# Designing a nanobody against Blastochloris tepida ferredoxin

The target, ferredoxin from Blastochloris tepida: MPNVTFSSPRLHKDVTVYAVAGDRGTVLALAQKNSIPIPFDCQNGECASCLIEVVPLSDKTMGMDLTEKEKTVLKSLGKITPEEIARAENDDIPPRFRLACQMIVRDQDILVRFSGEPGGA

The starting nanobody, numbered sequentially along the chain: QVQLVESGGGLVQAEGSLRLSCLVSGDVPIVFSIGWYRQAPGKQREFVARILLLGTIEYADSVRGRFTISKDNSKKTLYLQMGSLQPEDTAVYYCRLLSHREYWGQGTQVTVSS

Co-folded model of the target and the binder:
Amino acid sequence: MPNVTFSSPRLHKDVTVYAVAGDRGTVLALAQKNSIPIPFDCQNGECASCLIEVVPLSDKTMGMDLTEKEKTVLKSLGKITPEEIARAENDDIPPRFRLACQMIVRDQDILVRFSGEPGGA
Amino acid sequence: QVQLVESGGGLVQAEGSLRLSCLVSGDVPIVFSIGWYRQAPGKQREFVARILLLGTIEYADSVRGRFTISKDNSKKTLYLQMGSLQPEDTAVYYCRLLSHREYWGQGTQVTVSS
């Protein structure tokens, strides 16, 4: 149901993917199924290779999946603020940057941006 | 420029030990992972061991329990202590550093005789 749009210099044009039953895993898994070249290495949230920028495109919000491990990685990169953490936890508003291997596809429509270089969003 | 220089390879008998070193030089703003890969003749390069951004260590199943990866940040050096070596461990061993770009060393030959 949710529309996930991928945008990157590595793509000829933006690519919109519709999540279906069975595609409700991570954003990285969805990208891989659709040949979207988000960089990755560890795939367990312990590096930053799969960093993405996330822009909400709908007003729907769903439960938050931001873990302490992902917060620690994003903090070490200077990619998340205490205000963003508070809004994610209190209001289910996703922070600007996430790790694609950790972000679960929800019913919210999103735009995903990435540079194509590891850790580049 | 980031440069990786491996050393410590050589010829050793089965059940022997070797310690590989990888010296990291240059300006590296952040290290997403750093580790060892190997390539035997006629085979694809394969993962051996790595240390991730948060310090978690991963090993390939084939080397778990026999190899130990470590690093010394003050010396900017990555190590691979290889024990209980077998002929199947014969390969060129490469140091790999992943930042916003991927860096590889030149490789060091490890040969394990029976």

All structures and binding effects described here come from computation rather than measurement.

## CDR3 and the tip of CDR2

The edit L98→W replaces a CDR3 leucine that rests against target loop residues D41 and P118. The variant should bind far less tightly than the starting design, which remains the working design. No reliable binding position emerges, perhaps because the indole lacks room among its present neighbours.

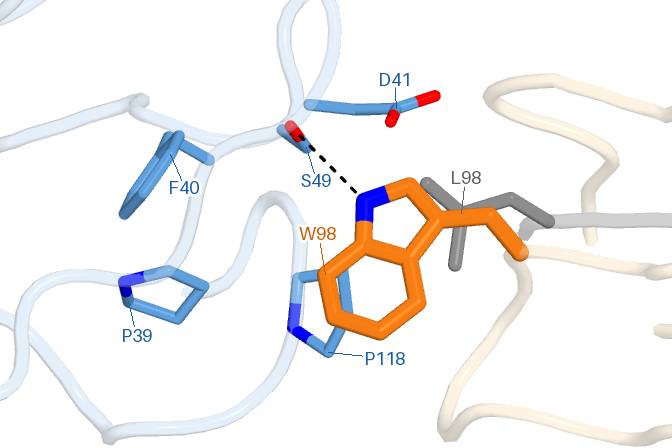
L98→W near target P39, F40, D41, S49 and P118, with the old side chain gray, the new one orange and target residues blue. Dashes in these pictures mark polar contacts in a single prediction; only those that persist from model to model count as bonds in the text.

In CDR2, L53→H/L54→H changes two leucines: L53 touches target C47 and shares a backbone hydrogen bond with E46, while L54 meets target T72 and V73. The pair greatly weakens predicted affinity. The complex becomes uncertain, and neither histidine can be blamed individually.

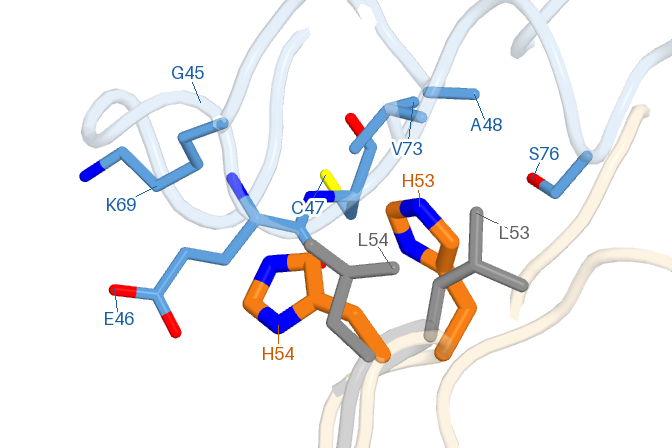
L53→H/L54→H, overlaid on the earlier pose, near target E46, C47, K69 and V73.

H100→I alters a CDR3 histidine that hydrogen bonds to the backbone of target P118 and touches G119. It makes the nanobody bind much worse in the model. Placement is unreliable, possibly because isoleucine's side chain cannot supply that bond.

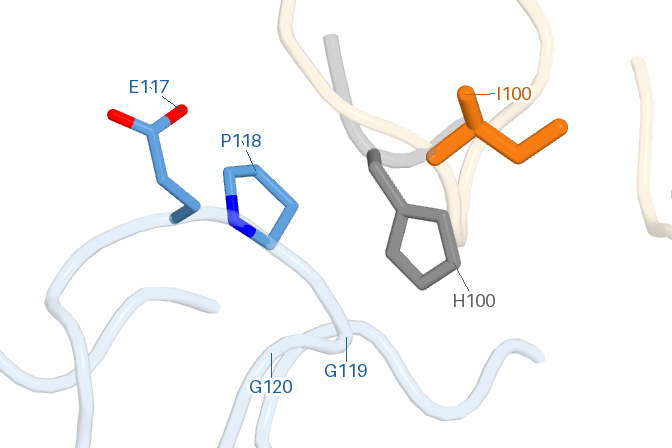
H100→I beside target E117, P118, G119 and G120.

## CDR1 and its neighbours

F32→W enlarges a CDR1 ring lying against target C47, A48, P118 and G119. This sharply lowers computed affinity. The variant finds no convincing fit, suggesting that space between these loop segments is limited.

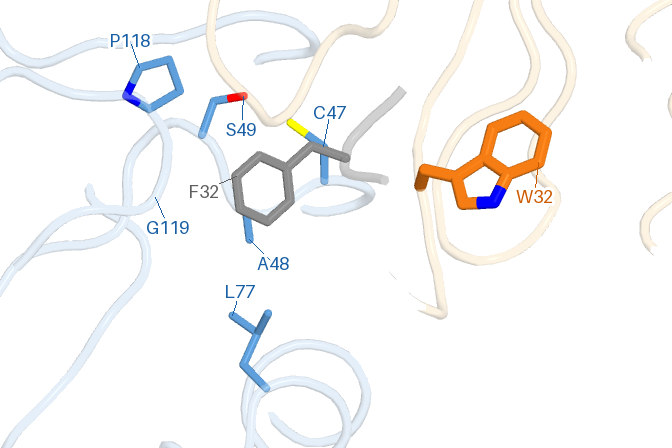
F32→W, overlaid on the earlier pose, near target C47, A48, P118 and G119.

Consider S33→L/E58→S, where CDR1's S33 hydrogen bonds to target D41 and CDR2's E58 to target N44. Relative to the working design, predicted affinity is greatly reduced. The binding mode is unresolved; disturbing both polar links may be responsible.

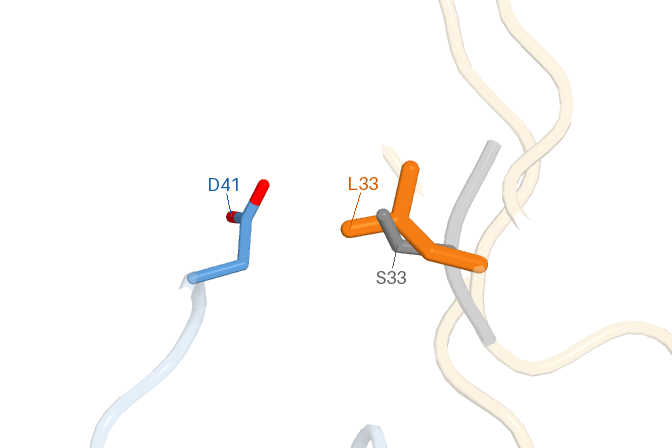
S33→L, from the S33→L/E58→S variant, beside target D41.

S33→L/L52→P combines the same serine edit with replacement of a CDR2 leucine that covers target C42 and E46. This variant should bind far more weakly. No dependable complex results. Proline could distort CDR2, but its effect is entangled with that of L33.

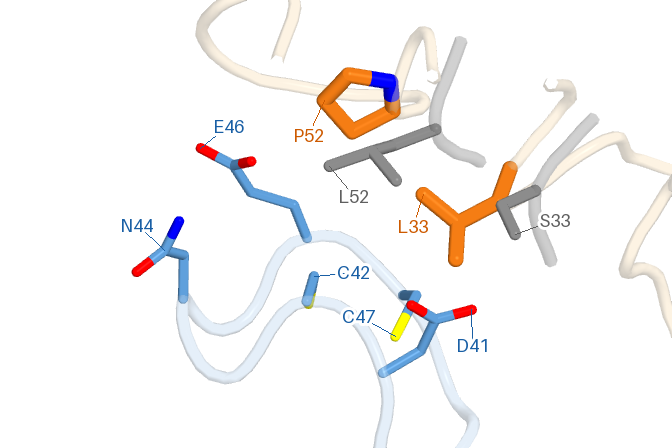
S33→L/L52→P near target D41, C42, N44, E46 and C47.

F32→W/L98→P changes the ring over target C47 and A48 together with the leucine beside target D41; both also touch target P118. Modelled affinity drops steeply. The orientation is uncertain, and since W32 alone already fares badly, the proline's role is unclear.

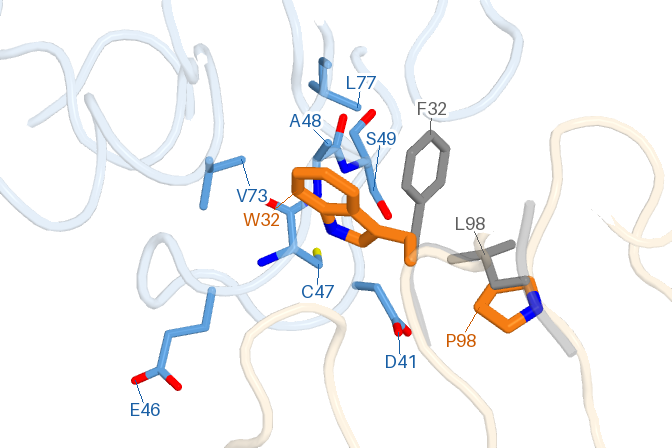
F32→W/L98→P, overlaid on the earlier pose, near target D41, C47, A48 and S49.

F32→I puts a branched aliphatic side chain where the ring meets target C47, A48, P118 and G119. Binding is expected to be much worse. The model cannot seat this variant with confidence, hinting that a flat shape matters beyond hydrophobicity.

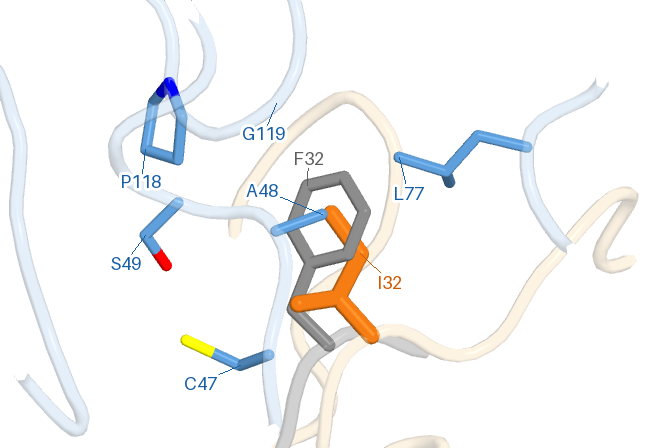
F32→I near target C47, A48, P118 and G119.

S33→L by itself removes the hydroxyl that bonds to target D41. It lowers predicted affinity. Placement is again doubtful, plausibly because a larger, nonpolar group now faces the carboxylate. This edit probably contributed to the losses in both pairs containing it.

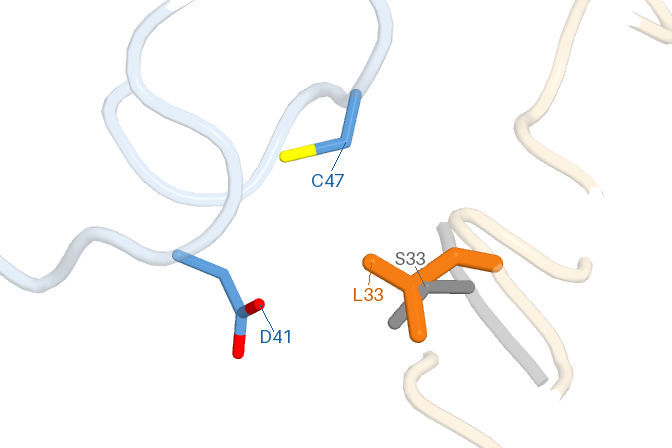
S33→L beside target D41 and C47.

F32→H/T56→S changes the ring over target C47, A48, P118 and G119, along with a CDR2 threonine that touches and hydrogen bonds to target E46. Computed affinity rises, and this variant becomes the working design. H32 keeps most of the ring's contacts and adds hydrogen bonds to the backbone of target A48 and S49. S56 retains the bond to target E46, while binder H100 loses its links to target P118 and G119. A polar ring may suit this exposed backbone, although neither edit is tested alone.

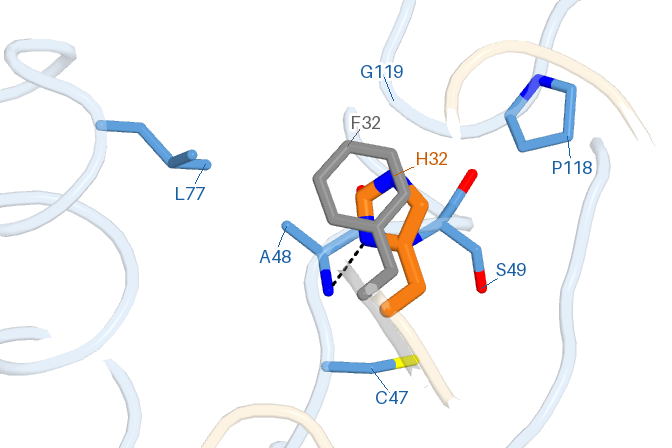
F32→H, from the F32→H/T56→S variant, near target C47, A48, S49 and P118.

S33→T adds a methyl group to the serine that bonds to target D41. The variant should bind far less tightly than the working design. It has no trustworthy pose even though the hydroxyl survives, so this position seems to demand small size as well as polarity.

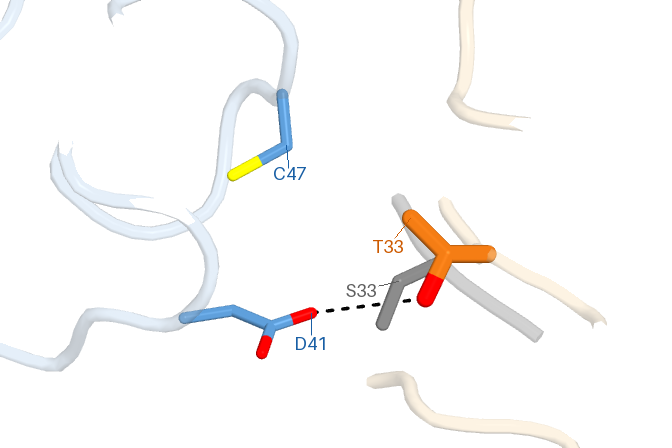
S33→T beside target D41 and C47.

## Around target D41 and C42

R96→G removes a CDR3 arginine that forms a salt bridge with target D41. This greatly weakens predicted affinity. The complex is poorly defined, probably because the aspartate loses a positive partner, though glycine may also loosen the loop.

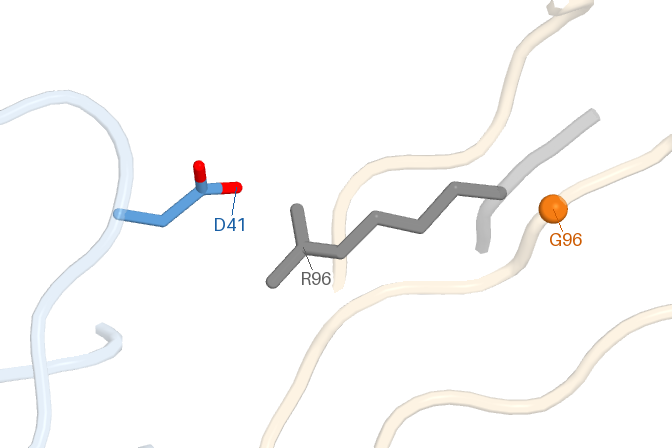
R96→G beside target D41.

L52→D places an acid where the CDR2 leucine covers target C42 and E46. It makes modelled binding much worse. No settled arrangement appears; aspartate likely gives up hydrophobic contact while repelling the target's glutamate.

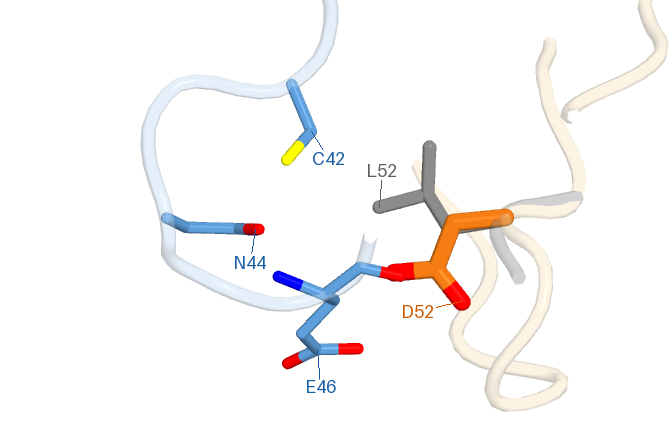
L52→D, overlaid on the earlier pose, near target C42, N44 and E46.

## Side chains facing target S49 and P118

H32→N replaces the ring that touches target C47, A48, S49 and P118 and bonds to the A48 and S49 backbone. Expected affinity falls sharply. The variant cannot be placed reliably, which suggests that an amide's hydrogen bonding does not make up for a missing ring.

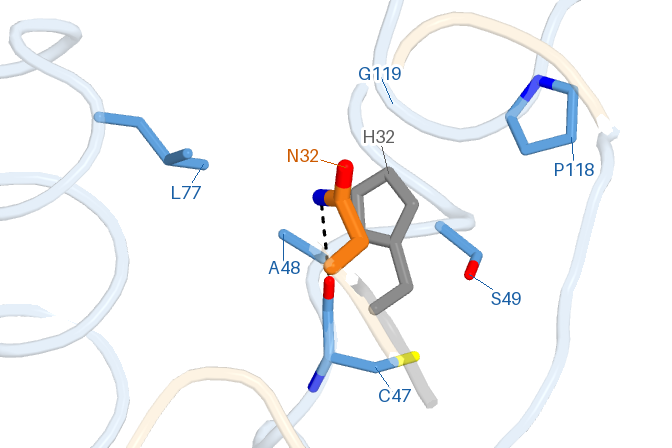
H32→N near target C47, A48, S49 and P118.

Consider L98→W again, with H32 and S56 now present and the leucine still against target D41 and P118. Predicted affinity is raised, and the variant becomes the working design. W98 keeps those contacts, reaches target P39 and F40, and both touches and hydrogen bonds to S49. Binder H32 shifts its backbone bonding from target A48 and S49 to C47. Contact with target L77 passes from binder I30 to L53, and binder E58 comes close to the like-charged target E46.

The same edit fares very badly in the starting design, so its value depends on context. One possibility is that histidine at 32, being smaller than phenylalanine, leaves room for the indole.

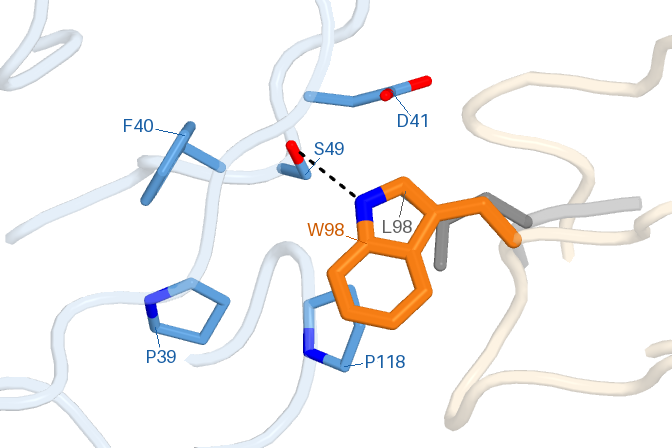
L98→W near target P39, F40, D41, S49 and P118.

W98→F trims the indole that spans target P39, F40, D41, S49 and P118 and bonds to S49. The variant should bind far more weakly. F98 still touches target D41, S49 and P118 but loses the rest, including the hydrogen bond. Tryptophan's reach and ring NH therefore appear to matter.

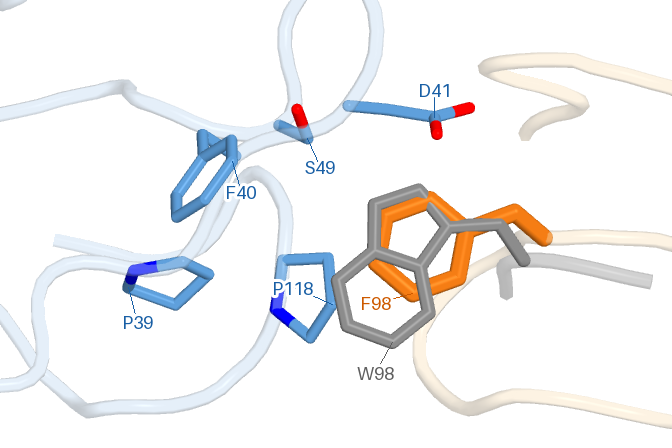
W98→F near target P39, F40, D41, S49 and P118.

## CDR2 and the rim of the site

L52→Y sets an aromatic ring where leucine meets target C42 and E46. It greatly weakens computed affinity. Y52 keeps both contacts and adds target C47, but binder E58 loses its bond to target N44 and moves away from E46, while W98 leaves target F40. The extra bulk probably displaces neighbouring interactions.

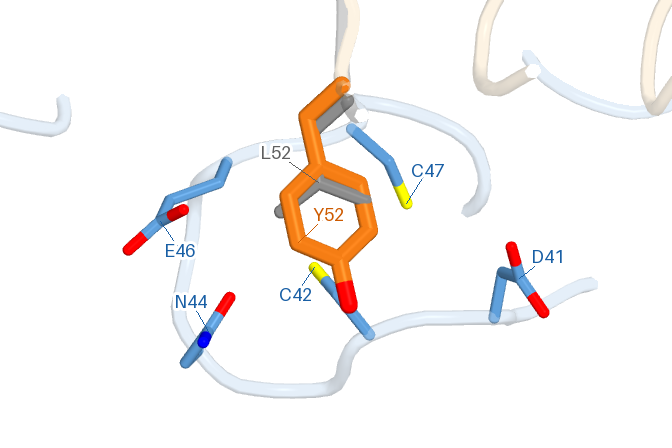
L52→Y near target D41, C42, N44, E46 and C47.

H100→V edits a CDR3 histidine that now only grazes target E117 and P118. The nanobody is predicted to bind about as well as before, and the working design keeps H100. Valine makes the same faint contact. Unlike the earlier isoleucine edit, this one has no hydrogen bond to remove, which may explain the tolerance.

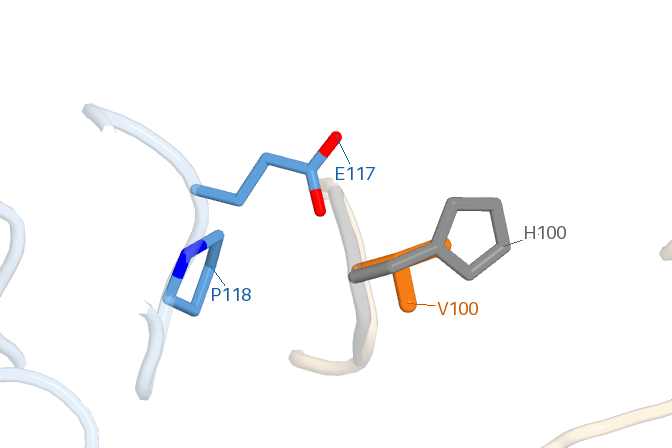
H100→V beside target E117 and P118.

L54→S shortens a CDR2 leucine lying against target T72 and the helix residues V73 and S76. This raises predicted affinity, and the edit is carried forward. S54 instead nestles against target E46, hydrogen bonding to it both backbone to backbone and through a side chain. Binder E58 no longer crowds that glutamate, though W98 loses contact with target F40. Polar pairing with the loop seems worth more than leucine's contact with the helix.

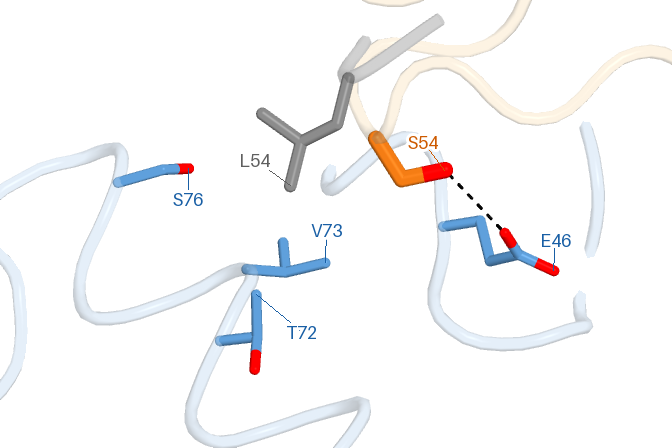
L54→S near target E46, T72, V73 and S76.

## What the target wants from a binder

The best design overall carries F32→H/L54→S/T56→S/L98→W. It has a confidently modelled interface and is predicted to bind far better than the starting nanobody.

Its sequence: QVQLVESGGGLVQAEGSLRLSCLVSGDVPIVHSIGWYRQAPGKQREFVARILLSGSIEYADSVRGRFTISKDNSKKTLYLQMGSLQPEDTAVYYCRLWSHREYWGQGTQVTVSS

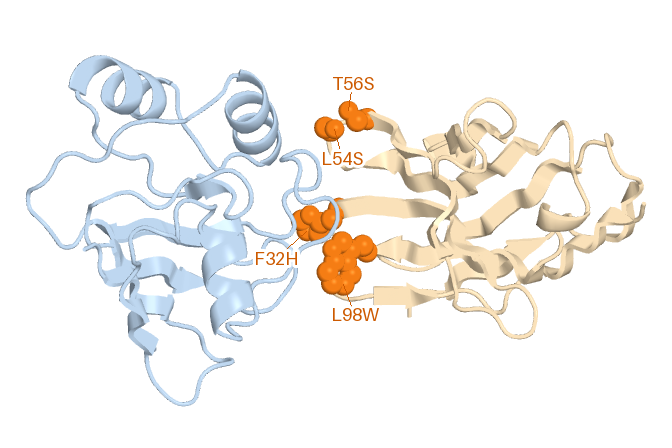
The final complex, with the target pale blue, the binder pale orange and the side chains that differ from the start as orange spheres.

The predictions favor a binder that grips the target loop from D41 to S49. Target D41 takes salt bridges from binder R50 and R96 and a hydrogen bond from the small S33. Target E46 pairs with the hydroxyls of binder S54 and S56 and the backbone at 53 and 54. Beside these, binder L52 and L53 cover target C42 and C47, and binder E58 bonds to target N44.

Binder position 32 suits a compact, flat ring, with histidine finally bonding to the backbone of target C47 and P118. In the design containing H32 and S56, position 98 favors tryptophan, which bonds to target S49. Position 100 appears tolerant once it has drawn away from the target.

The predictions argue against enlarging S33, removing R96, putting an acid or a bulky ring at 52, or using an oversized or ringless side chain at 32. They also favor reconsidering a rejected edit after its neighbours change.